Tuning a minibinder against human Stonin-2

The surface of human Stonin-2 that this binder covers centres on the exposed edge of a β-strand. It offers backbone hydrogen bonds and hydrophobic side chains, with charged residues and loops nearby. The binder is a 98-residue minibinder. All structures and effects here are computed rather than measured, with each outcome resting on a model's assessment of the predicted interface.

Target sequence: EEEITVDVRDEFSGIVSKGDNQILQHHVLTRIHILSFLSGLAECRLGLNDILVKGNEIVLRQDIMPTTTTKWIKLHECRFHGCVDEDVFHNSRVILFNPLDACRFELMRFRTVFAEKTLPFTLRTATSVNGAEVEVQSWLRMSTGFSANRDPLTQVPCENVMIRYPVPSEWVKNFRRESVLGEKSLKAKVNRGASFGSTSVSGSEPVMRVTLGTAKYEHAFNSIVWRINRLPDKNSASGHPHCFFCHLELGSDREVPSRFANHVNVEFSMPTTSASKASVRSISVEDKTDVRKWVNYSAHYSYQVALGSIW

Starting binder: KVKVVELKVEGMDGPDKEAWEDGMKIMEALNKLPGVKVVRAFIENGTVYVIYDPSKTSPEEIIKAIEEAGFKAELVAVIDSPEELAKAMARYWKWLKE

Computed backbone of the complex, before any changes:
């Protein structure tokens, strides 16, 4: 019944270039949470792939956790829960702590860097304005090594992909104002037979189509949101685009603001992996030999694709 | 260009706090030696593996450093044949080659 669980969560944030989505700037924040059910005095030691301890370890063989990476990472700006002996960490890089019993808590956090050269996919976006007509198109392509042609047992998916296209506040009213300007006779129709996701079609409402997932305007984000449950999809061969299309016809060209949003927001999670390759190498509990030990990894990505000064 | 020495250190008998502290003392002593590359201490039974550069140090010097730190160490094995070194490194390379 004695048990300890270590959750390692990476949070990638940053800005990428349009077109090829090269990382222009980024941060990775790693948070480690503990949930433990341990009797008595439960002094624990956590071993990470901290480059400052590379090669040198003091361990019981039973405490070694399965290897998840061969990389060693730099830990910057480490911050610790009060149960961690910071002097021991500063002197030896050993994370020595007495966990709160039966209470999930954040043991530590630190900053580090993205461990790979490329993100799992690229998003290219093009916009055009012609009079009162606005069009947005995006092409999502899986990066090399993340396509559906890979072994699914080794492929970590991107889950709950959300791509947000900010909509100018003036246009929110136009969706409804199209109704007032006589849209009552131009009621939007739902198109349900296409390979694209559709919401509704009228002379005054945006036409939105996708080849994967769904797209609709979401007031909570003031954005058109393209949602994809899981990538890669079975049709996500390397180089195969998944497409988003939006056509918006405004009441007049005076409703086109001189500035559009200069970015697209991309957000998704990857289970069972880390963005930094932060890894738990060992978990030990003093004076105990029969403790169940669990390590969970996850990564969350939230970044902007820079479009420059025009949408 | 490297060898591995396996040592048995008396009195290092985990999983208690004293064994961890003893492991730290041994680790500190060995990392001061020129030529020591990696030290892995298995503290449940006092087994210590040291990857070292034989042109800079020797099993005798490694044992001496442990003894100066206050511990008794016994040489168990030296891995120096190309075939045995490759096998030993494969067993520990996933663990040590980082």
């Amino acid at each position: 019944e004695e048990e300890i669980t270590v959750d390692v969560r990476d949070e990638f944030s940053g800005i990428v270039s349009k077109g090829d989505n090269q990382i222009l700037q980024h941060h990775v924040l790693t948070r480690i949470h503990i949930l433990s059910f341990l009797s008595g005095l439960a002094e624990c030691r956590l071993g990470l792939n901290d480059i400052l301890v590379k090669g040198n370890e003091i361990v019981l063989r039973q405490d070694i956790m399965p290897t998840t990476t061969t990389k060693w990472i730099k830990l910057h700006e480490c911050r610790f829960h009060g149960c961690v002996d910071e002097d021991v960490f500063h002197n030896s890089r050993v994370i020595l702590f007495n966990p709160l019993d039966a209470c999930r808590f954040e043991l530590m956090r630190f900053r580090t860097v993205f461990a790979e050269k490329t993100l799992p996919f690229t998003l290219r976006t093009a916009t055009s304005v012609n009079g009162a007509e606005v069009e947005v198109q995006s092409w999502l392509r899986m990066s090399t090594g993340f396509s559906a042609n890979r072994d699914p047992l080794t492929q970590v998916p991107c889950e709950n992909v959300m791509i947000r296209y900010p909509v100018p506040s003036e246009w929110v009213k136009n969706f409804r104002r199209e109704s007032v300007l006589g849209e009552k006779s131009l009621k939007a129709k739902v198109n349900r037979g296409a390979s694209f996701g559709s919401t509704s079609v009228s002379g005054s409402e945006p036409v939105m189509r996708v080849t994967l997932g769904t797209a609709k305007y979401e007031h909570a984000f003031n954005s058109i949101v393209w949602r994809i449950n899981r990538l890669p999809d079975k049709n996500s061969a390397s180089g195969h685009p998944h497409c988003f299309f939006c056509h918006l016809e405004l009441g007049s060209d005076r409703e086109v603001p001189s500035r559009f949003a200069n970015h697209v927001n991309v957000e998704f999670s990857m289970p069972t992996t880390s963005a930094s390759k932060a890894s738990v190498r060992s978990i030990s509990v003093e004076d105990k030999t029969d403790v169940r030990k669990w390590v969970n990894y996850s990564a969350h990505y939230s970044y902007q694709v820079a479009l420059g000064s025009i949408w | 260009k490297v060898k591995v020495v396996e040592l048995k250190v008396e009195g290092m008998d985990g999983p208690d706090k004293e064994a961890w502290e003893d492991g730290m003392k041994i680790m500190e002593a060995l990392n001061k030696l020129p030529g020591v590359k990696v030290v892995r201490a298995f503290i449940e039974n006092g087994t210590v593996y040291v990857i070292y550069d034989p042109s800079k140090t020797s099993p005798e010097e490694i044992i001496k450093a442990i003894e100066e730190a206050g511990f008794k160490a016994e040489l168990v094995a030296v891995i120096d044949s190309p075939e045995e070194l490759a096998k030993a490194m494969a067993r520990y390379w996933k663990w040590l080659k980082e």

In the starting model, the binder's second strand pairs with that edge: V39, A41 and the nearby loop residue I43 make backbone hydrogen bonds to target E57 and V59. From the binder's first helix, W20, M24 and M27 gather around target I58, while binder E44 forms a salt bridge with target R61. Each mutant is built on, and compared with, the best design so far, called the template.

Mutant 1. In what direction, if any, would W20F+A41T move predicted binding? Result: Sharply downward. In the template, binder W20 rests against target R45 and I58, and binder A41 touches I58 from the paired strand. The mutant cannot be placed reliably, so its contacts are unknown. A smaller ring may cover less surface, and threonine's hydroxyl may suit the hydrophobic neighbourhood poorly, but the two effects cannot be separated.

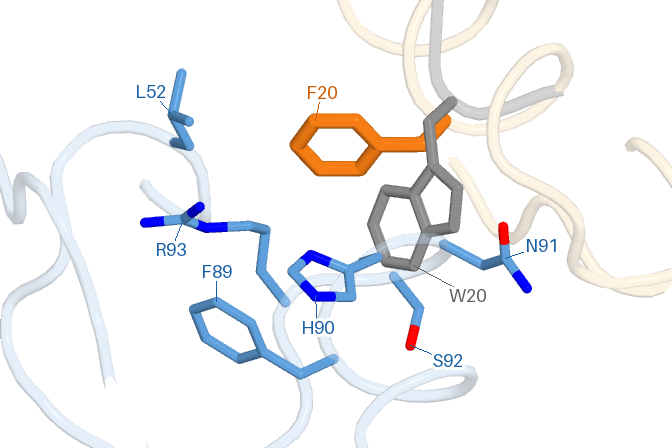
W20F with target F89, H90 and R93, the template overlaid on the mutant's pose; old side chains are gray, new ones orange and target residues blue. Throughout, dashed lines are the polar contacts of just the one model drawn; the discussion ignores those that don't recur across predictions.

Mutant 2. Before A41T+I43F goes on the order sheet, is it expected to hurt binding? Result: Yes, predicted binding suffers badly. Binder A41 and I43 both hydrogen-bond to the target strand, and I43 lies against target I58 and L60. No dependable arrangement emerges for the mutant. A41T has now appeared in two losses, which casts suspicion on it, though the bulky F43 ring could also be responsible.

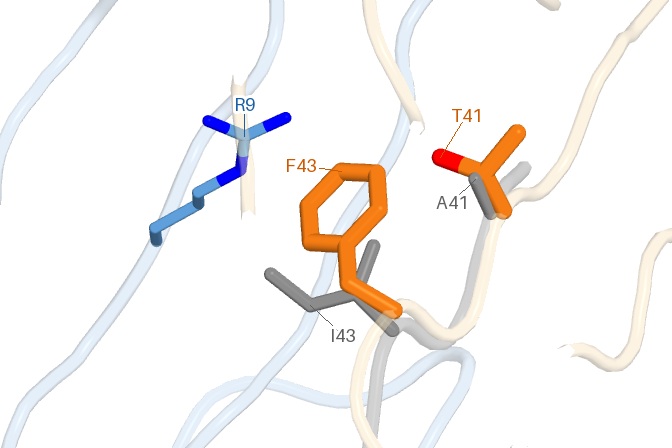
A41T+I43F with target R9, the template overlaid on the mutant's pose.

Mutant 3. Is it true, as a colleague thinks, that P15Q+W20Y binds more poorly than the template? Result: Yes, by a wide margin in the prediction. Binder P15 sits against target L60, and W20 covers target R45 and I58, but the mutant's position is uncertain. Glutamine may loosen a loop that proline stiffens, and tyrosine may be a poor substitute for the broader indole. The starting design remains the template.

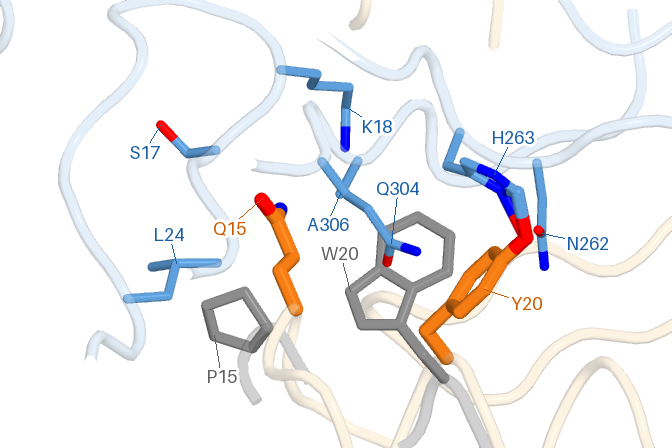
P15Q+W20Y with target S17, K18 and H263, the template overlaid on the mutant's pose.

Mutant 4. Which way, if at all, would N31H+A41V shift modelled binding? Result: Upward. Binder N31 only grazes target N56, whereas H31 hydrogen-bonds to it. Binder V41 keeps alanine's backbone bonds to target E57 and V59 and presents a larger hydrophobic group, well suited to a strand, to I58. Elsewhere, binder W93 gains contact with target M65, while binder I43 and W95 lose their packing against target I58 and I64, respectively. Either substitution could explain the gain, and both enter the template.

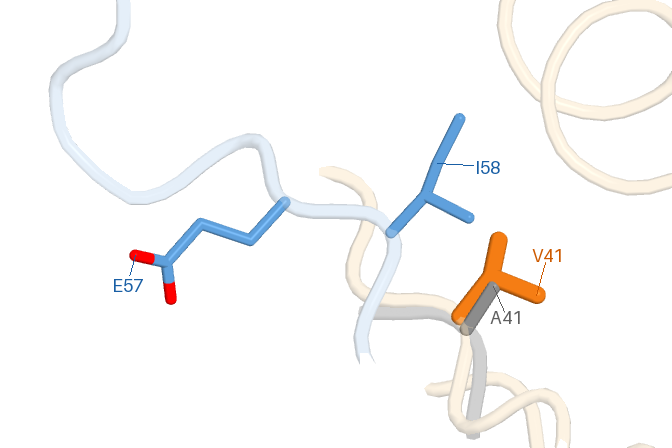
A41V with target E57 and I58.

Mutant 5. Before ordering V41Y+W93I, should we expect it to harm binding? Result: Yes, computed binding falls steeply. Binder V41 nestles against target I58, and W93, on the third helix, lies across target I64, M65 and P66. The model finds no trustworthy fit for the mutant. Tyrosine may be too large for the strand pairing, and isoleucine may give up useful surface at position 93.

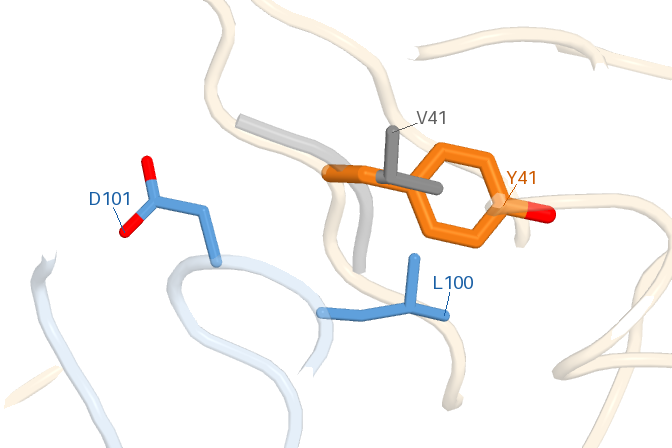
V41Y with target L100 and D101, the template overlaid on the mutant's pose.

Mutant 6. A colleague thinks M27F+H31N binds more weakly than the template; does the prediction agree? Result: Yes, it is predicted to be far weaker. Binder M27 stretches along target N56, E57 and I58, and H31 bonds to N56. The mutant's contacts cannot be read with confidence. Restoring N31 probably gives up that hydrogen bond, and a rigid phenyl ring may not fit where flexible methionine does.

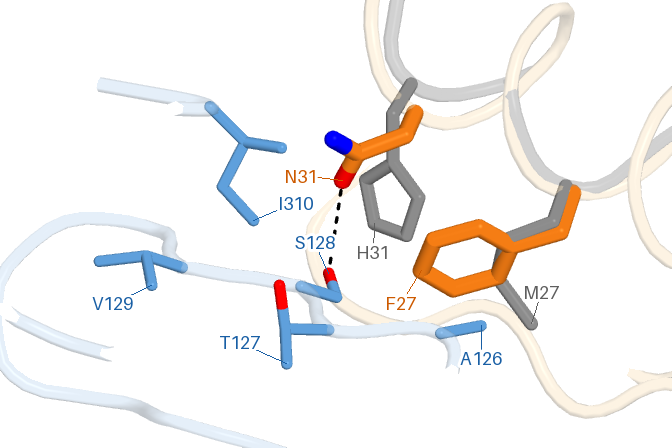
M27F+H31N with target A126 to V129 and I310, the template overlaid on the mutant's pose.

Mutant 7. In what direction, if any, would F42M move computed binding? Result: Far downward. Binder F42, on the paired strand, leans against target V59 and R61; with methionine there, the binder has no reliable placement. This single substitution pins the loss on position 42. The likely reason is that a flat aromatic ring covers the valine and the long arginine side chain better than a slender, flexible chain can.

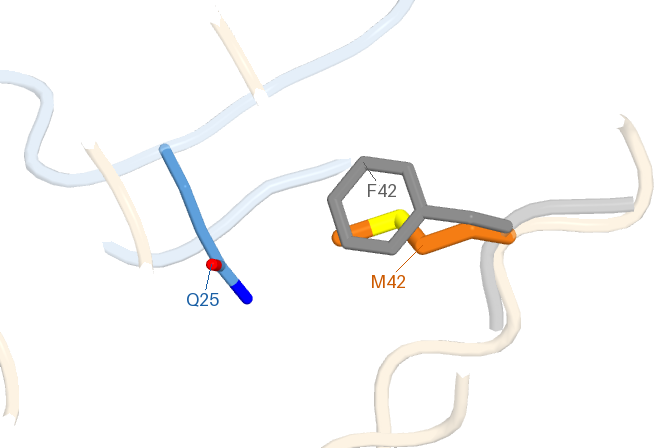
F42M with target Q25, the template overlaid on the mutant's pose.

Mutant 8. Before G23A+N45D goes on order, is it predicted to hurt binding? Result: No, it is predicted to help. On the binder's first helix, G23 scarcely reaches target I58, while A23 sets a methyl group against it; alanine also favors helices. In the binder's loop, N45 only brushes target R61, while D45 forms a salt bridge with it. Both are plausible contributors, despite some losses: binder W20 leaves target V59, W93 leaves target M65, and R40 drops its hydrogen bond to the backbone of target G55. The pair is carried forward.

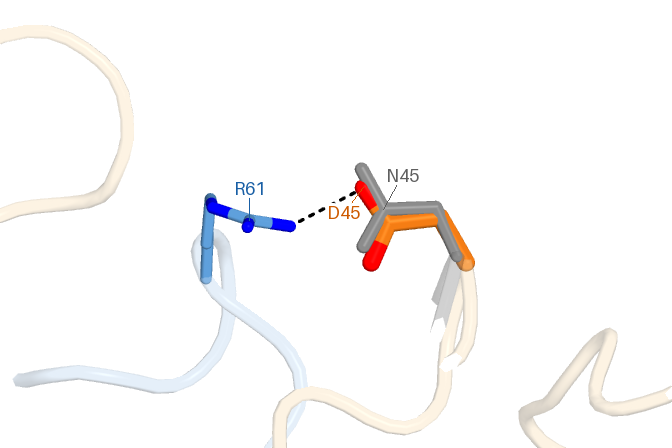
N45D with target R61.

Mutant 9. Is a colleague justified in thinking that K17L+A23W binds less well than the template? Result: Yes, modelled binding is much poorer. Binder K17 lies against target E286 and bonds to it through the backbone, while A23 fits against target I58. The mutant yields no convincing complex. Leucine removes a positive charge beside an acidic loop, and tryptophan may crowd I58; either could account for the loss.

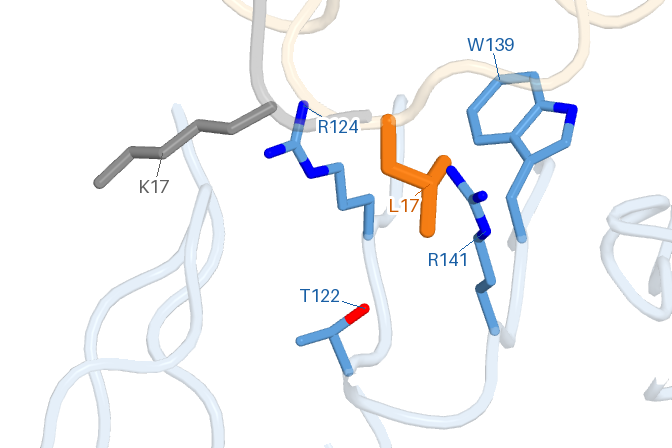
K17L with target R124, W139 and R141, the template overlaid on the mutant's pose.

Mutant 10. Where, if anywhere, would D16T+K17R take predicted binding? Result: Slightly upward. Binder R17 stays against target E286 and exchanges the backbone hydrogen bond for salt bridges to target E43 and E286. Binder D16 lightly touches target E286 and D287, and T16 just grazes D287. The small gain may reflect arginine's broad charged group, the removal of an acid beside an acidic loop, or both. The two substitutions join the template.

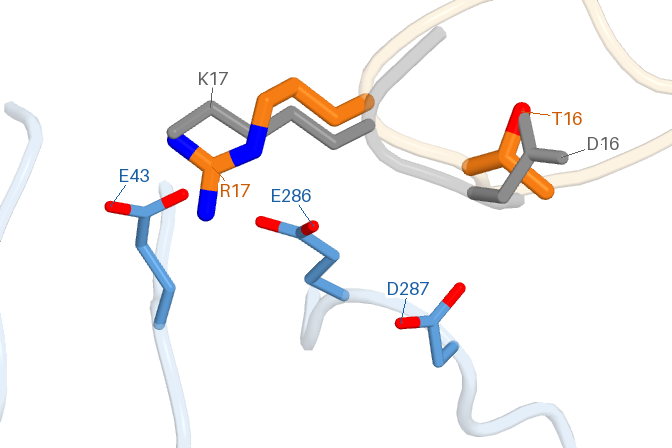
D16T+K17R with target E43, E286 and D287.

Mutant 11. Before we order P15K+E44Q, does the model say it damages binding? Result: Yes, predicted binding suffers greatly. Binder P15 now touches target L60, D287 and T289, with a backbone hydrogen bond to D287. Binder E44 lies against target L60 and R61, holding R61 by both a salt bridge and a hydrogen bond to its backbone. The mutant's placement is too uncertain to interpret, but losing proline's compact ring or glutamate's charge could be costly.

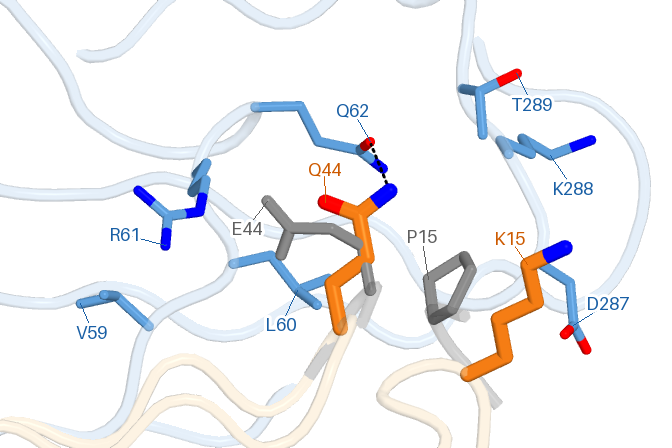
P15K+E44Q with target L60, R61, D287 and T289.

Mutant 12. Is it true, as a colleague suspects, that E44I binds more poorly than the template? Result: Yes, much more poorly according to the model. Isoleucine can make neither the salt bridge nor the side-chain hydrogen bond that binder E44 offers target R61, and no secure binding mode appears. With this substitution isolated, the result suggests that hydrophobic bulk cannot replace those polar contacts.

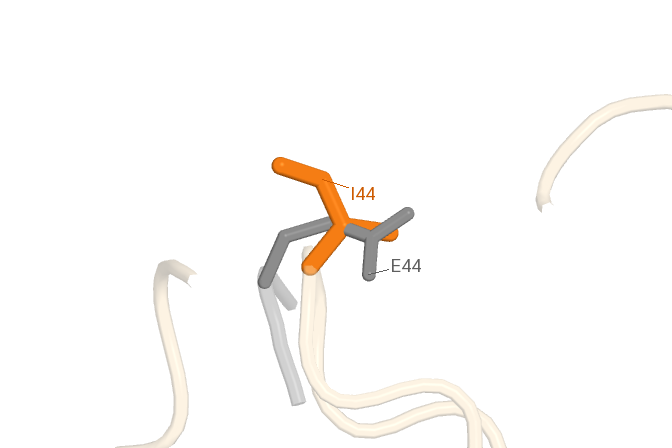
E44I, the template overlaid on the mutant's pose, with no target residue near enough to draw.

Mutant 13. In which direction, if any, would T16D+M27I push expected binding? Result: Strongly downward. Binder T16 hardly meets target D287, whereas M27 rests on target N56 and I58. The new contacts are uncertain. D16 returns a negative charge beside the acidic loop, but earlier templates tolerate it, so the shorter, branched I27 is the likelier cause. That remains an inference, since the two change together.

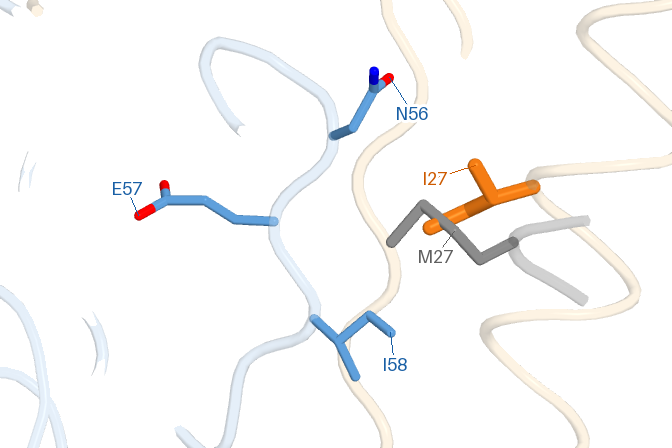
M27I with target N56, E57 and I58.

Mutant 14. Before V38N+V39N goes on the order sheet, is it expected to impair binding? Result: Yes, computed binding drops a long way. Binder N38 still touches target G55 but loses valine's packing against N56. Binder N39 keeps the backbone bonds to target N56 and E57 and adds one to G55. Farther off, binder P15 loses its packing against target D287 and T289, R17 loses its salt bridge to target E43, and binder E18 approaches the like-charged target E286. New contacts from binder W20 to target L60 and from the R17 backbone to E286 apparently do not compensate. The local contacts explain little; asparagine may simply support the strand less well than valine.

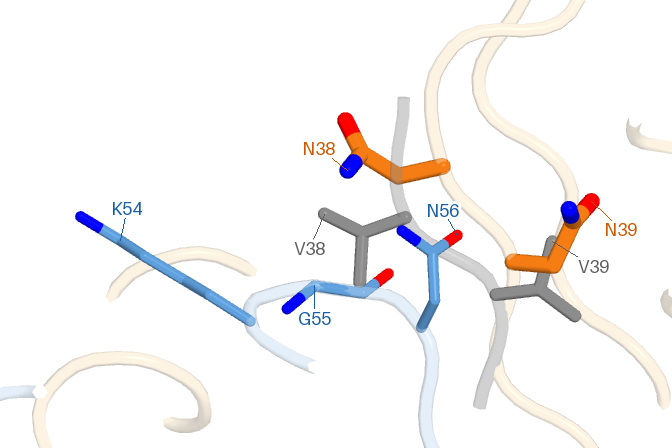
V38N+V39N with target K54, G55 and N56.

The best design overall is mutant 10, which carries D16T+K17R+G23A+N31H+A41V+N45D relative to the start. It is predicted to bind far better than the starting binder, and its interface is modelled with confidence.

Final binder: KVKVVELKVEGMDGPTREAWEDAMKIMEALHKLPGVKVVRVFIEDGTVYVIYDPSKTSPEEIIKAIEEAGFKAELVAVIDSPEELAKAMARYWKWLKE

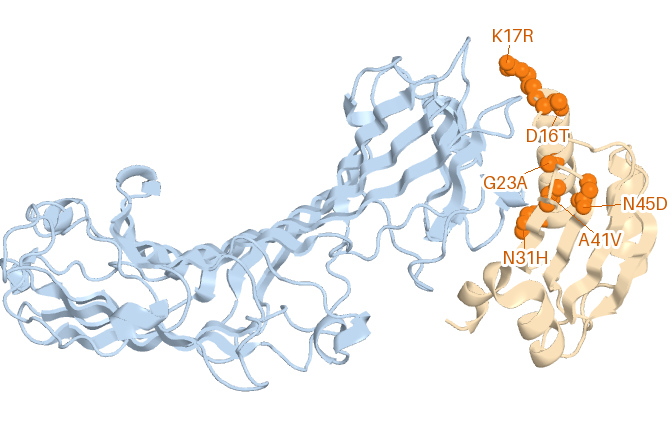
The whole final complex, with the target pale blue, the binder pale orange and side chains that differ from the start as orange spheres.

The predictions favor a binder that pairs its backbone with target E57 and V59 through positions 39, 41 and 43, with strand-forming valines at 38, 39 and 41. They favor surrounding target I58 with hydrophobic side chains of graded size: small A23 and V41, flexible M24 and M27, and broad W20. Target R61 is best met by an aromatic ring at binder position 42 and acids at 44 and 45. At the margins, the favored binder sets P15 against target L60 and D287, R17 between target E43 and E286, and H31 within hydrogen-bonding reach of target N56.

The evidence is most direct for keeping binder F42 and E44, since the other preferences come from paired substitutions or modelled contacts. With that caution, the predictions argue against large aromatics at 23 or 41, smaller rings at 20, rigid or branched replacements for M27, the loss of P15, and polar residues in place of the strand's valines.